# Side-chain changes in a minibinder against a DUF968 domain-containing protein

Target, a DUF968 domain-containing protein: MKKAEREHLSRVAALGCIVCRNLGFGETPAEIHHIRIGQGVAQRADNYSSIPLCHPHHRTGGHGVAVHAGKQTWENNFGTELELLEQVNNELGVSV

Starting binder: SSAEIVAIFIELVKIAIEMISQMKTKKEVEKLWRAMGRILRSLAENAGLSPEQQREVYRAWRTFTKAKQKRIREIEAEEAAESGQQ

Predicted starting complex, target first:
Amino acid sequence: MKKAEREHLSRVAALGCIVCRNLGFGETPAEIHHIRIGQGVAQRADNYSSIPLCHPHHRTGGHGVAVHAGKQTWENNFGTELELLEQVNNELGVSV
Amino acid sequence: SSAEIVAIFIELVKIAIEMISQMKTKKEVEKLWRAMGRILRSLAENAGLSPEQQREVYRAWRTFTKAKQKRIREIEAEEAAESGQQ
């Protein structure tokens, strides 16, 4: 993994769980969730297509809470992966 | 029951939206939003919500967050007007 990509993922994780922040839960330690967004673009930018999720919202929270337990319901509850990725990129100033 | 707890939360959200419309500072608005967020967290973690109840609760939360954002923008506009910005 390139140095720039490692630094980006570190900045993403440091934001804390984006779902928790949007729900007013405060700062919650986050893991990296890679979003699948397509073949060509995803191949080059998969580390740049990452959002920060706490373990419950990522894997263990069950249907409607964890993205891996049902993405469509999760997106209905918390926003689409792409909407949340846009929020992360804006918060980090990724083009700047 | 979880149905009763959800109904109470929905009514609390309606009350909180009315309170926010009358708040004069961004600090008060954010404080209420965070306090309601702590209640939401307790509900989400402890009440055993069905998928349908989750949708109701999170829909109400999104409505509340939009109201908070709107009130913050109104307060910012009022502060700018009072400062005499030309």

All structures and binding outcomes described here were predicted by computer, and none was measured.

Step 1. W33H replaced a tryptophan on binder helix 2 that lay against target N22, L23 and G24. Relative to the template (the best design so far, here the starting one), the variant was predicted to bind far worse. It could not be placed reliably on the target, so no contacts were available to explain the loss. W33 stayed.

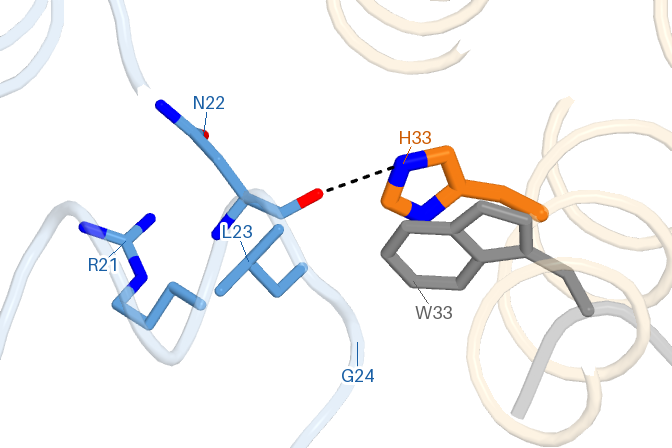
W33H near target R21, N22, L23 and G24, with the old side chain gray, the new one orange and target residues blue. Each close-up shows one of several predicted models, with close polar atoms joined by dashes; some don't hold up in repeat predictions, and the text doesn't count them.

Step 2. W61M changed a helix 3 tryptophan that touched target L23 and hydrogen-bonded to the backbone of target N22. In predicted binding, this was a large improvement, and the variant became the template. M61 still met target L23, while binder T65 took up a bond to the N22 backbone and binder R62 reached target F78. A slimmer, flexible side chain may have let the helix settle more snugly.

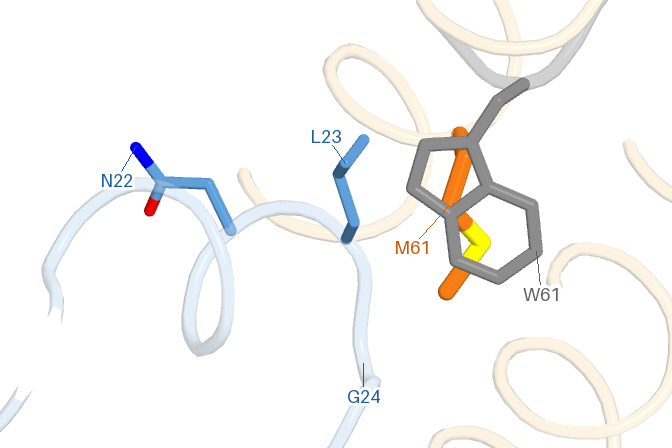
W61M beside target N22, L23 and G24.

Step 3. R62S shortened a helix 3 arginine that rested on target F78 and bonded to the backbone of target N77. The takeaway was that modelled binding deteriorated sharply, and R62 was retained. No dependable bound arrangement emerged, perhaps because serine was too short to replace either contact.

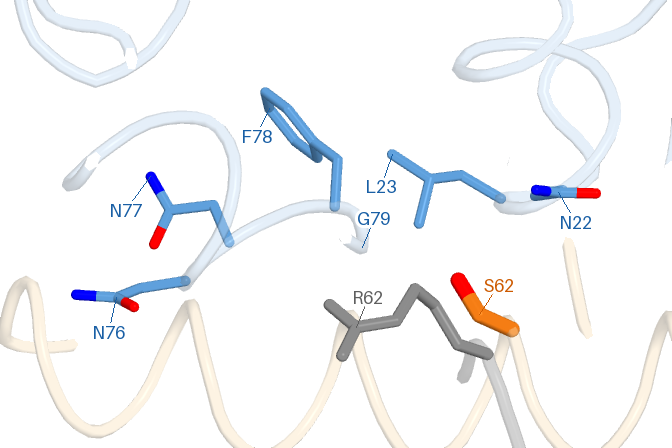
R62S with target N22, L23 and N76 to G79.

Step 4. R55Q and Y58V came together on helix 3, where R55 had touched target N76 and Y58 had spanned target L23, N77 and F78. According to the prediction, the pair made the binder far worse at holding the target, and both were dropped. The binder's placement became uncertain. Losing the broad aromatic ring was a plausible cause, but neither mutation was tested alone.

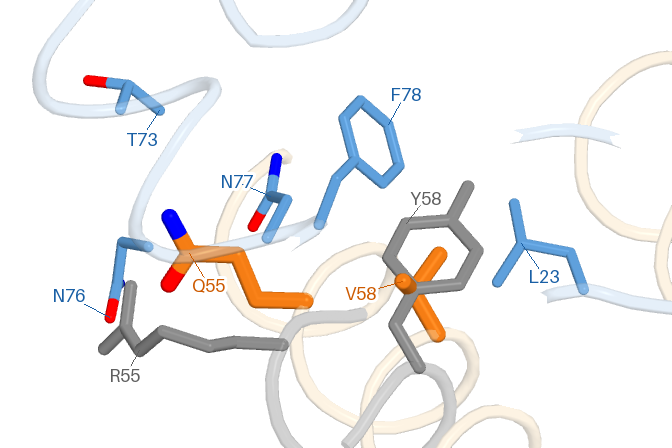
Y58V and R55Q near target L23, T73, N76, N77 and F78.

Step 5. M61L exchanged the methionine lying against target L23 for a branched residue of similar size. This was a heavy loss for predicted binding, so M61 stayed. The variant had no trustworthy position on the target. With both leucine and tryptophan well behind methionine, the site seemed to need a flexible, unbranched chain as well as hydrophobicity.

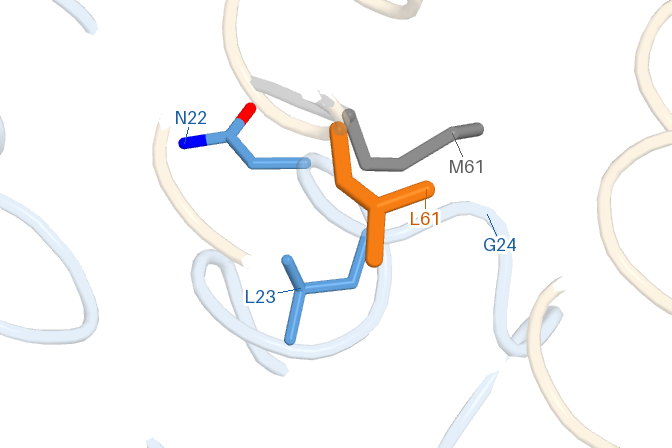
M61L laid onto the earlier design's pose, beside target N22, L23 and G24.

Step 6. W33H was tried on the template carrying M61, in which W33 touched target R21 and G24. With it in place, the binder was predicted to outperform the template, and the mutation was kept. H33 sat against target N22 and G24 and hydrogen-bonded to the N22 backbone, suggesting that a small polar ring suited this stretch of main chain. The same mutation had fared badly alongside W61, so its value depended on the rest of the binder.

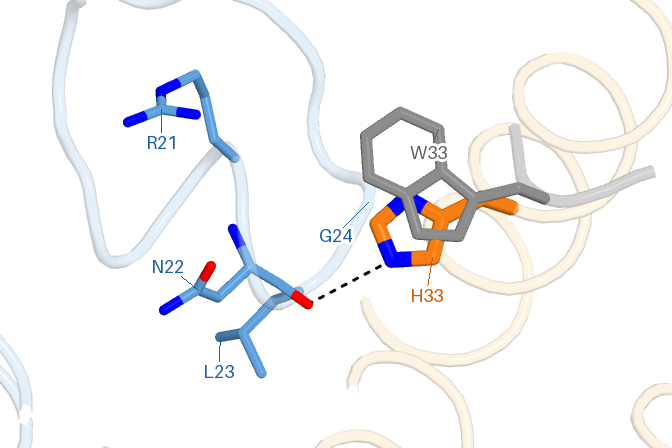
W33H beside target R21, N22, L23 and G24.

Step 7. E82S removed a charge near the end of helix 3, at a position with no lasting target contact. Relative to the template, the variant was expected to bind about the same, and it was not adopted. S82 made no lasting contact either, which probably explained the indifference.

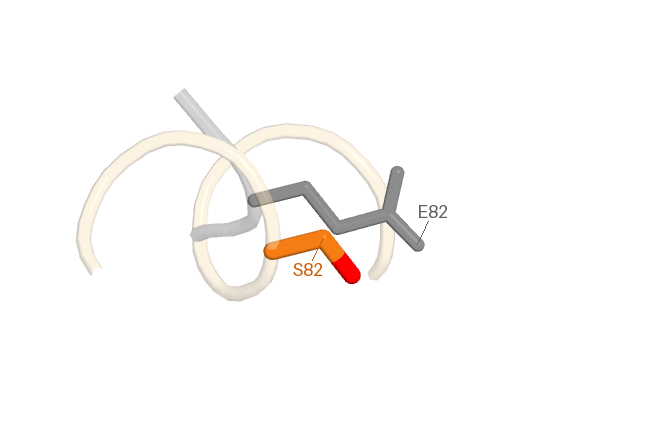
E82S, with no target residue near enough to draw.

Step 8. L40M altered a helix 2 leucine nestled against target L23 and F25. In computed binding, it was a long way backward, and L40 remained. M40 touched the same pair, but binder H33 lost its hold on target N22, and binder R62 lost a bond to the backbone of target N76. A new hydrogen bond from binder R55 to target N77 and a salt bridge from R62 to target E83 did not compensate. Leucine's compact shape may have kept the surrounding contacts aligned.

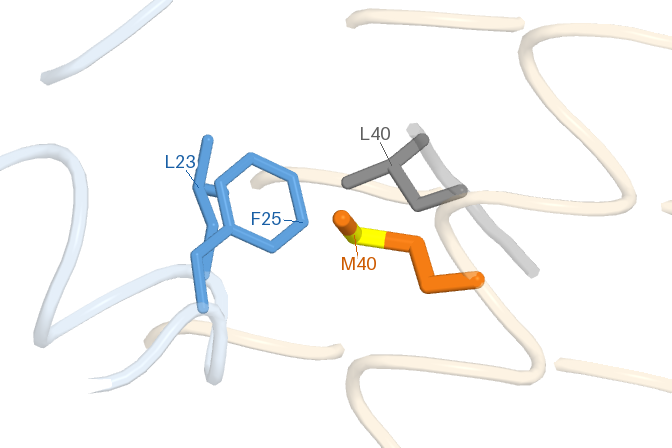
L40M beside target L23 and F25.

Step 9. H33L replaced the histidine that touched target N22 and G24 and bonded to the N22 backbone. The upshot was weaker predicted binding, so H33 stayed. L33 kept only the G24 contact, although binder R62 gained contacts with target G79 and E83, and binder Q69 bonded to target Q87. The likely cost was the hydrogen bond, which a leucine side chain cannot make.

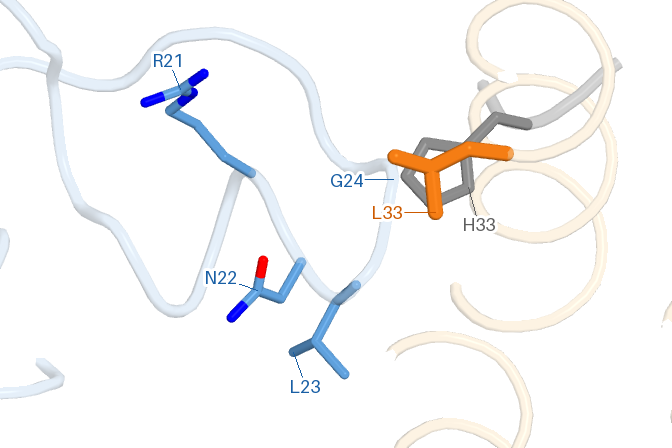
H33L near target R21, N22, L23 and G24.

Step 10. R41L swapped out a helix 2 arginine that leaned on target F25. According to the prediction, it left the binder much worse at holding the target, and it was discarded. L41 touched target C20 and F25, but the binder sat in a different orientation. Replacing a long, charged side chain with a greasy one may have favored a poorer way of docking.

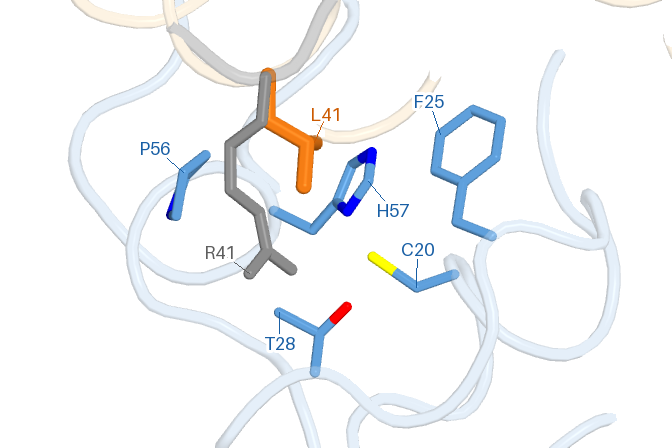
R41L with target C20, F25, T28, P56 and H57, the old binder laid onto the new pose.

Step 11. S21A on helix 1 and A44L on helix 2 changed two residues that had no consistent contact with the target. The pair was a gain for predicted binding, and both entered the template. A21 still had no partner, L44 grazed target F25, and binder R62 formed a salt bridge with target E83. Extra hydrophobic cover for F25 could have helped, as could alanine's preference for helices, but the two effects were not separated.

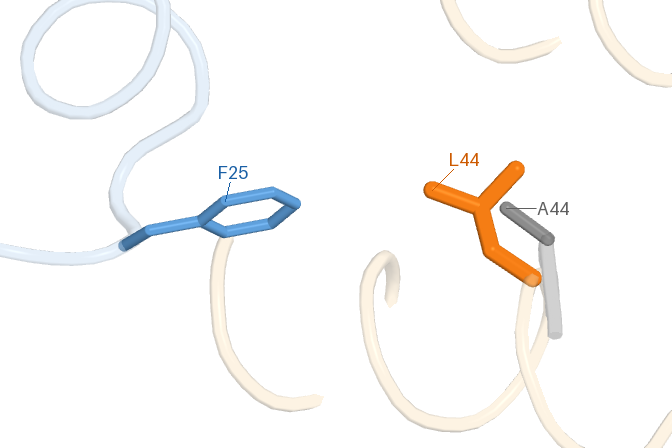
A44L beside target F25.

Step 12. L44W enlarged the leucine that only brushed target F25. With tryptophan in place, the binder was predicted to underperform the template by a wide margin, so L44 stayed. W44 lay against target L23 and the binder shifted. Binder H33 traded target N22 for the backbone of target R21, binder R62 left target F78, and binder R55 engaged target N76 and N77. The ring was probably too bulky for the earlier arrangement.

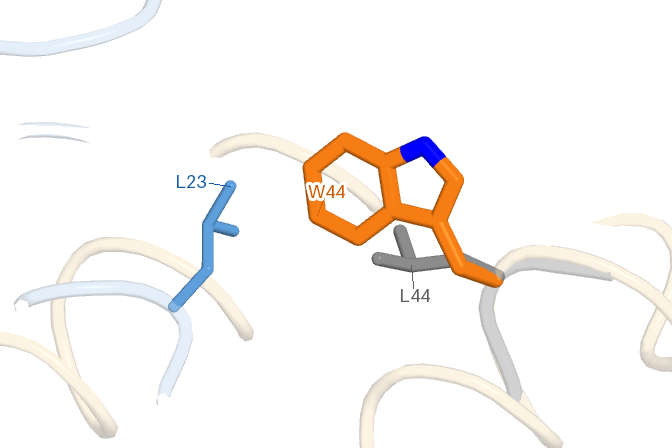
L44W near target L23, with the old binder laid onto the new pose.

Step 13. R41L was tried with A21 and L44 present, again replacing an arginine that rested on target F25. Relative to the template, the variant was predicted to bind far worse, and R41 was retained. The binder docked differently, with L41 against target C20, F25 and T28. The same result in two backgrounds suggested that arginine helped set the binder's orientation.

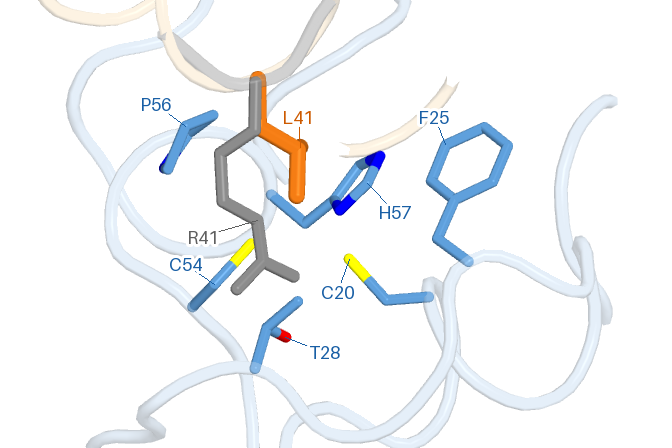
R41L among target C20, F25, T28, C54, P56 and H57, with the old binder laid onto the new pose.

Step 14. L44V and R55L changed two lightly engaged binder residues: L44 had skimmed target F25, and R55 target N76 and N77. In modelled binding, the pair was a setback, and neither was kept. V44 had no stable contact, while L55 pressed against target N76. Either the shorter reach at 44 or a nonpolar group beside the target's asparagines could have been responsible.

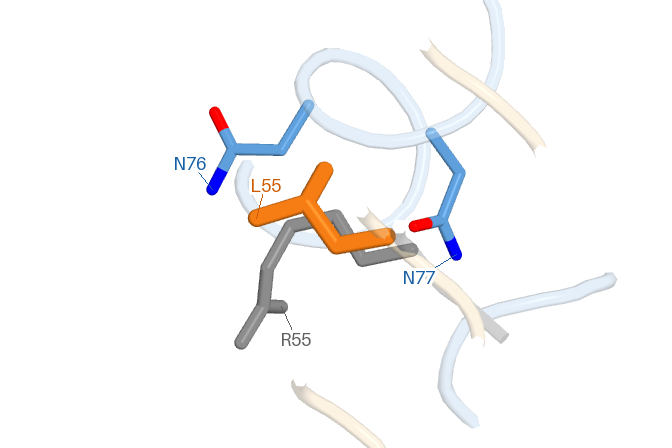
R55L beside target N76 and N77.

Step 15. R62W replaced the arginine that lay on target F78 and formed a salt bridge with target E83. The takeaway was that predicted binding declined, and R62 stayed. W62 touched target G79 and L84 instead. A large ring could still reach the target, as serine presumably could not, but it lacked the charge to pair with E83.

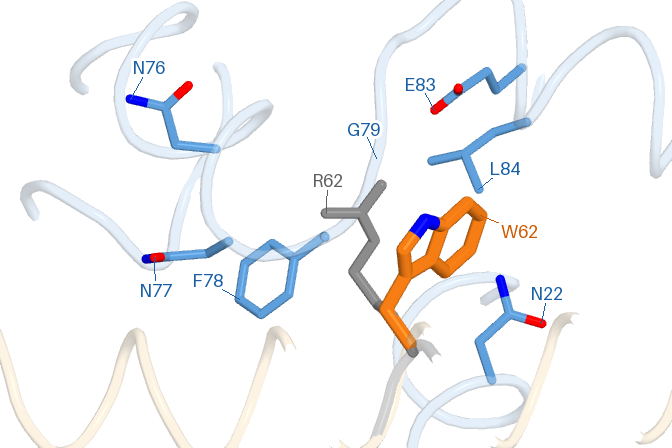
R62W with target N22, N76 to G79, E83 and L84.

Step 16. R55N shortened the arginine that made only glancing contact with target N76 and N77. According to the prediction, it made the binder better at holding the target, and it joined the template. N55 sat against target N77 and hydrogen-bonded to it. Binder R59 now met target N76, and binder H33 and R62 gained bonds to the backbones of target G24 and E75, respectively. A short amide probably matched this polar patch and let its neighbors fit more closely.

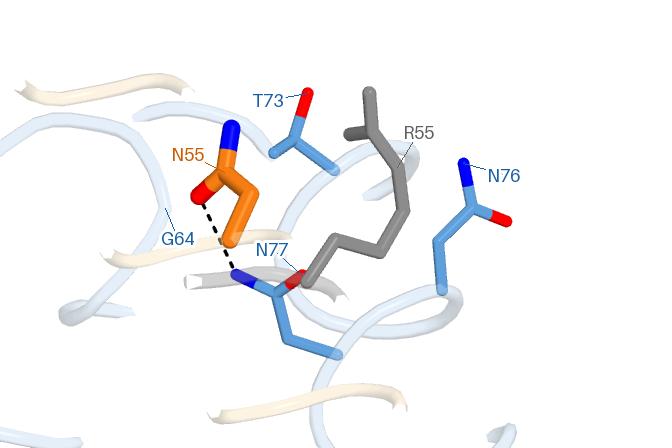
R55N near target G64, T73, N76 and N77.

Step 17. R38L changed a helix 2 arginine that scarcely reached target G24. The mutation was predicted to be binding-neutral, and the template was left as it was. L38 made the same faint contact, suggesting that the position was too peripheral for its chemistry to matter much.

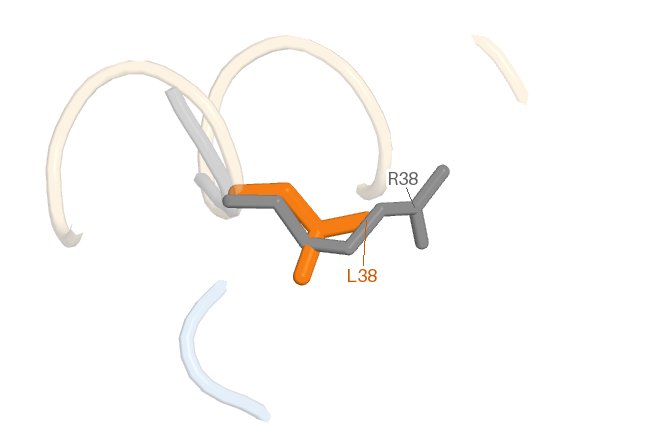
R38L, with no target residue close enough to be shown.

Step 18. L40F put an aromatic ring in place of the leucine against target L23 and F25. With this mutation, the binder was expected to underperform the template, and L40 was kept. F40 had the same partners, so the contacts alone did not explain the decline. Together with L40M, the result pointed to a preference for leucine's shape.

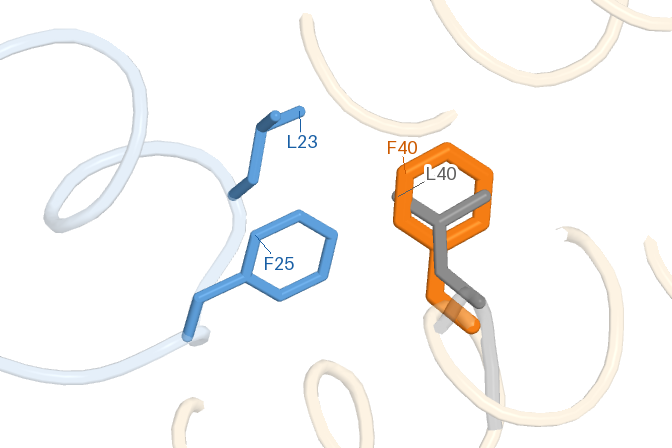
L40F beside target L23 and F25.

The best design came from step 16 and carried S21A, W33H, A44L, R55N and W61M. It was predicted to bind far better than the starting binder, with a confidently modelled interface.

Its sequence: SSAEIVAIFIELVKIAIEMIAQMKTKKEVEKLHRAMGRILRSLLENAGLSPEQQNEVYRAMRTFTKAKQKRIREIEAEEAAESGQQ

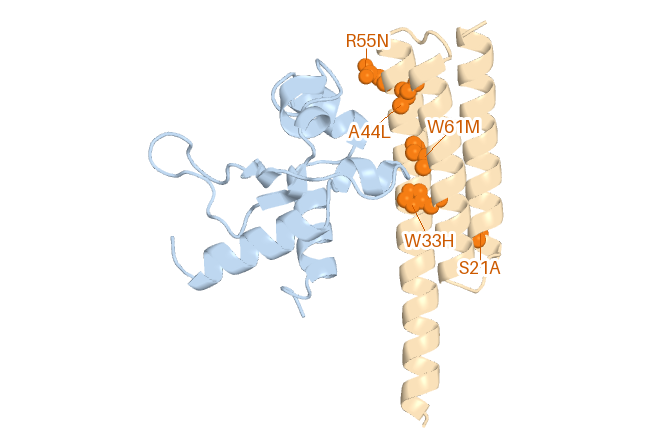
The whole final complex, with the target pale blue, the binder pale orange and the side chains that differ from the start as orange spheres.

The predictions favored a binder that covered two patches on the target. At target N22 to F25, they preferred a small hydrogen-bonding ring at binder position 33 (histidine, once M61 was present), a leucine at 40, a long charged arginine at 41 and a flexible methionine at 61. At target E75 to E83, they preferred a short amide at binder position 55 and an arginine at 62, which combined backbone bonds, packing and a salt bridge. The aromatic ring of binder Y58 bridged both patches, though it was never changed alone. Binder R59, T65 and Q69 added contacts with target N76, N22 and Q87, respectively, but were not varied.

The predictions disfavored leucine at binder positions 33, 41 and 61, methionine or phenylalanine at 40, tryptophan at 44, 61 and 62, and serine at 62. Leucine at 44 was favored in company with A21. Overall, they rewarded closely fitted hydrophobic side chains around target L23 and F25, flanked by polar groups able to bond to the target's backbone and asparagines, rather than added bulk or hydrophobicity alone.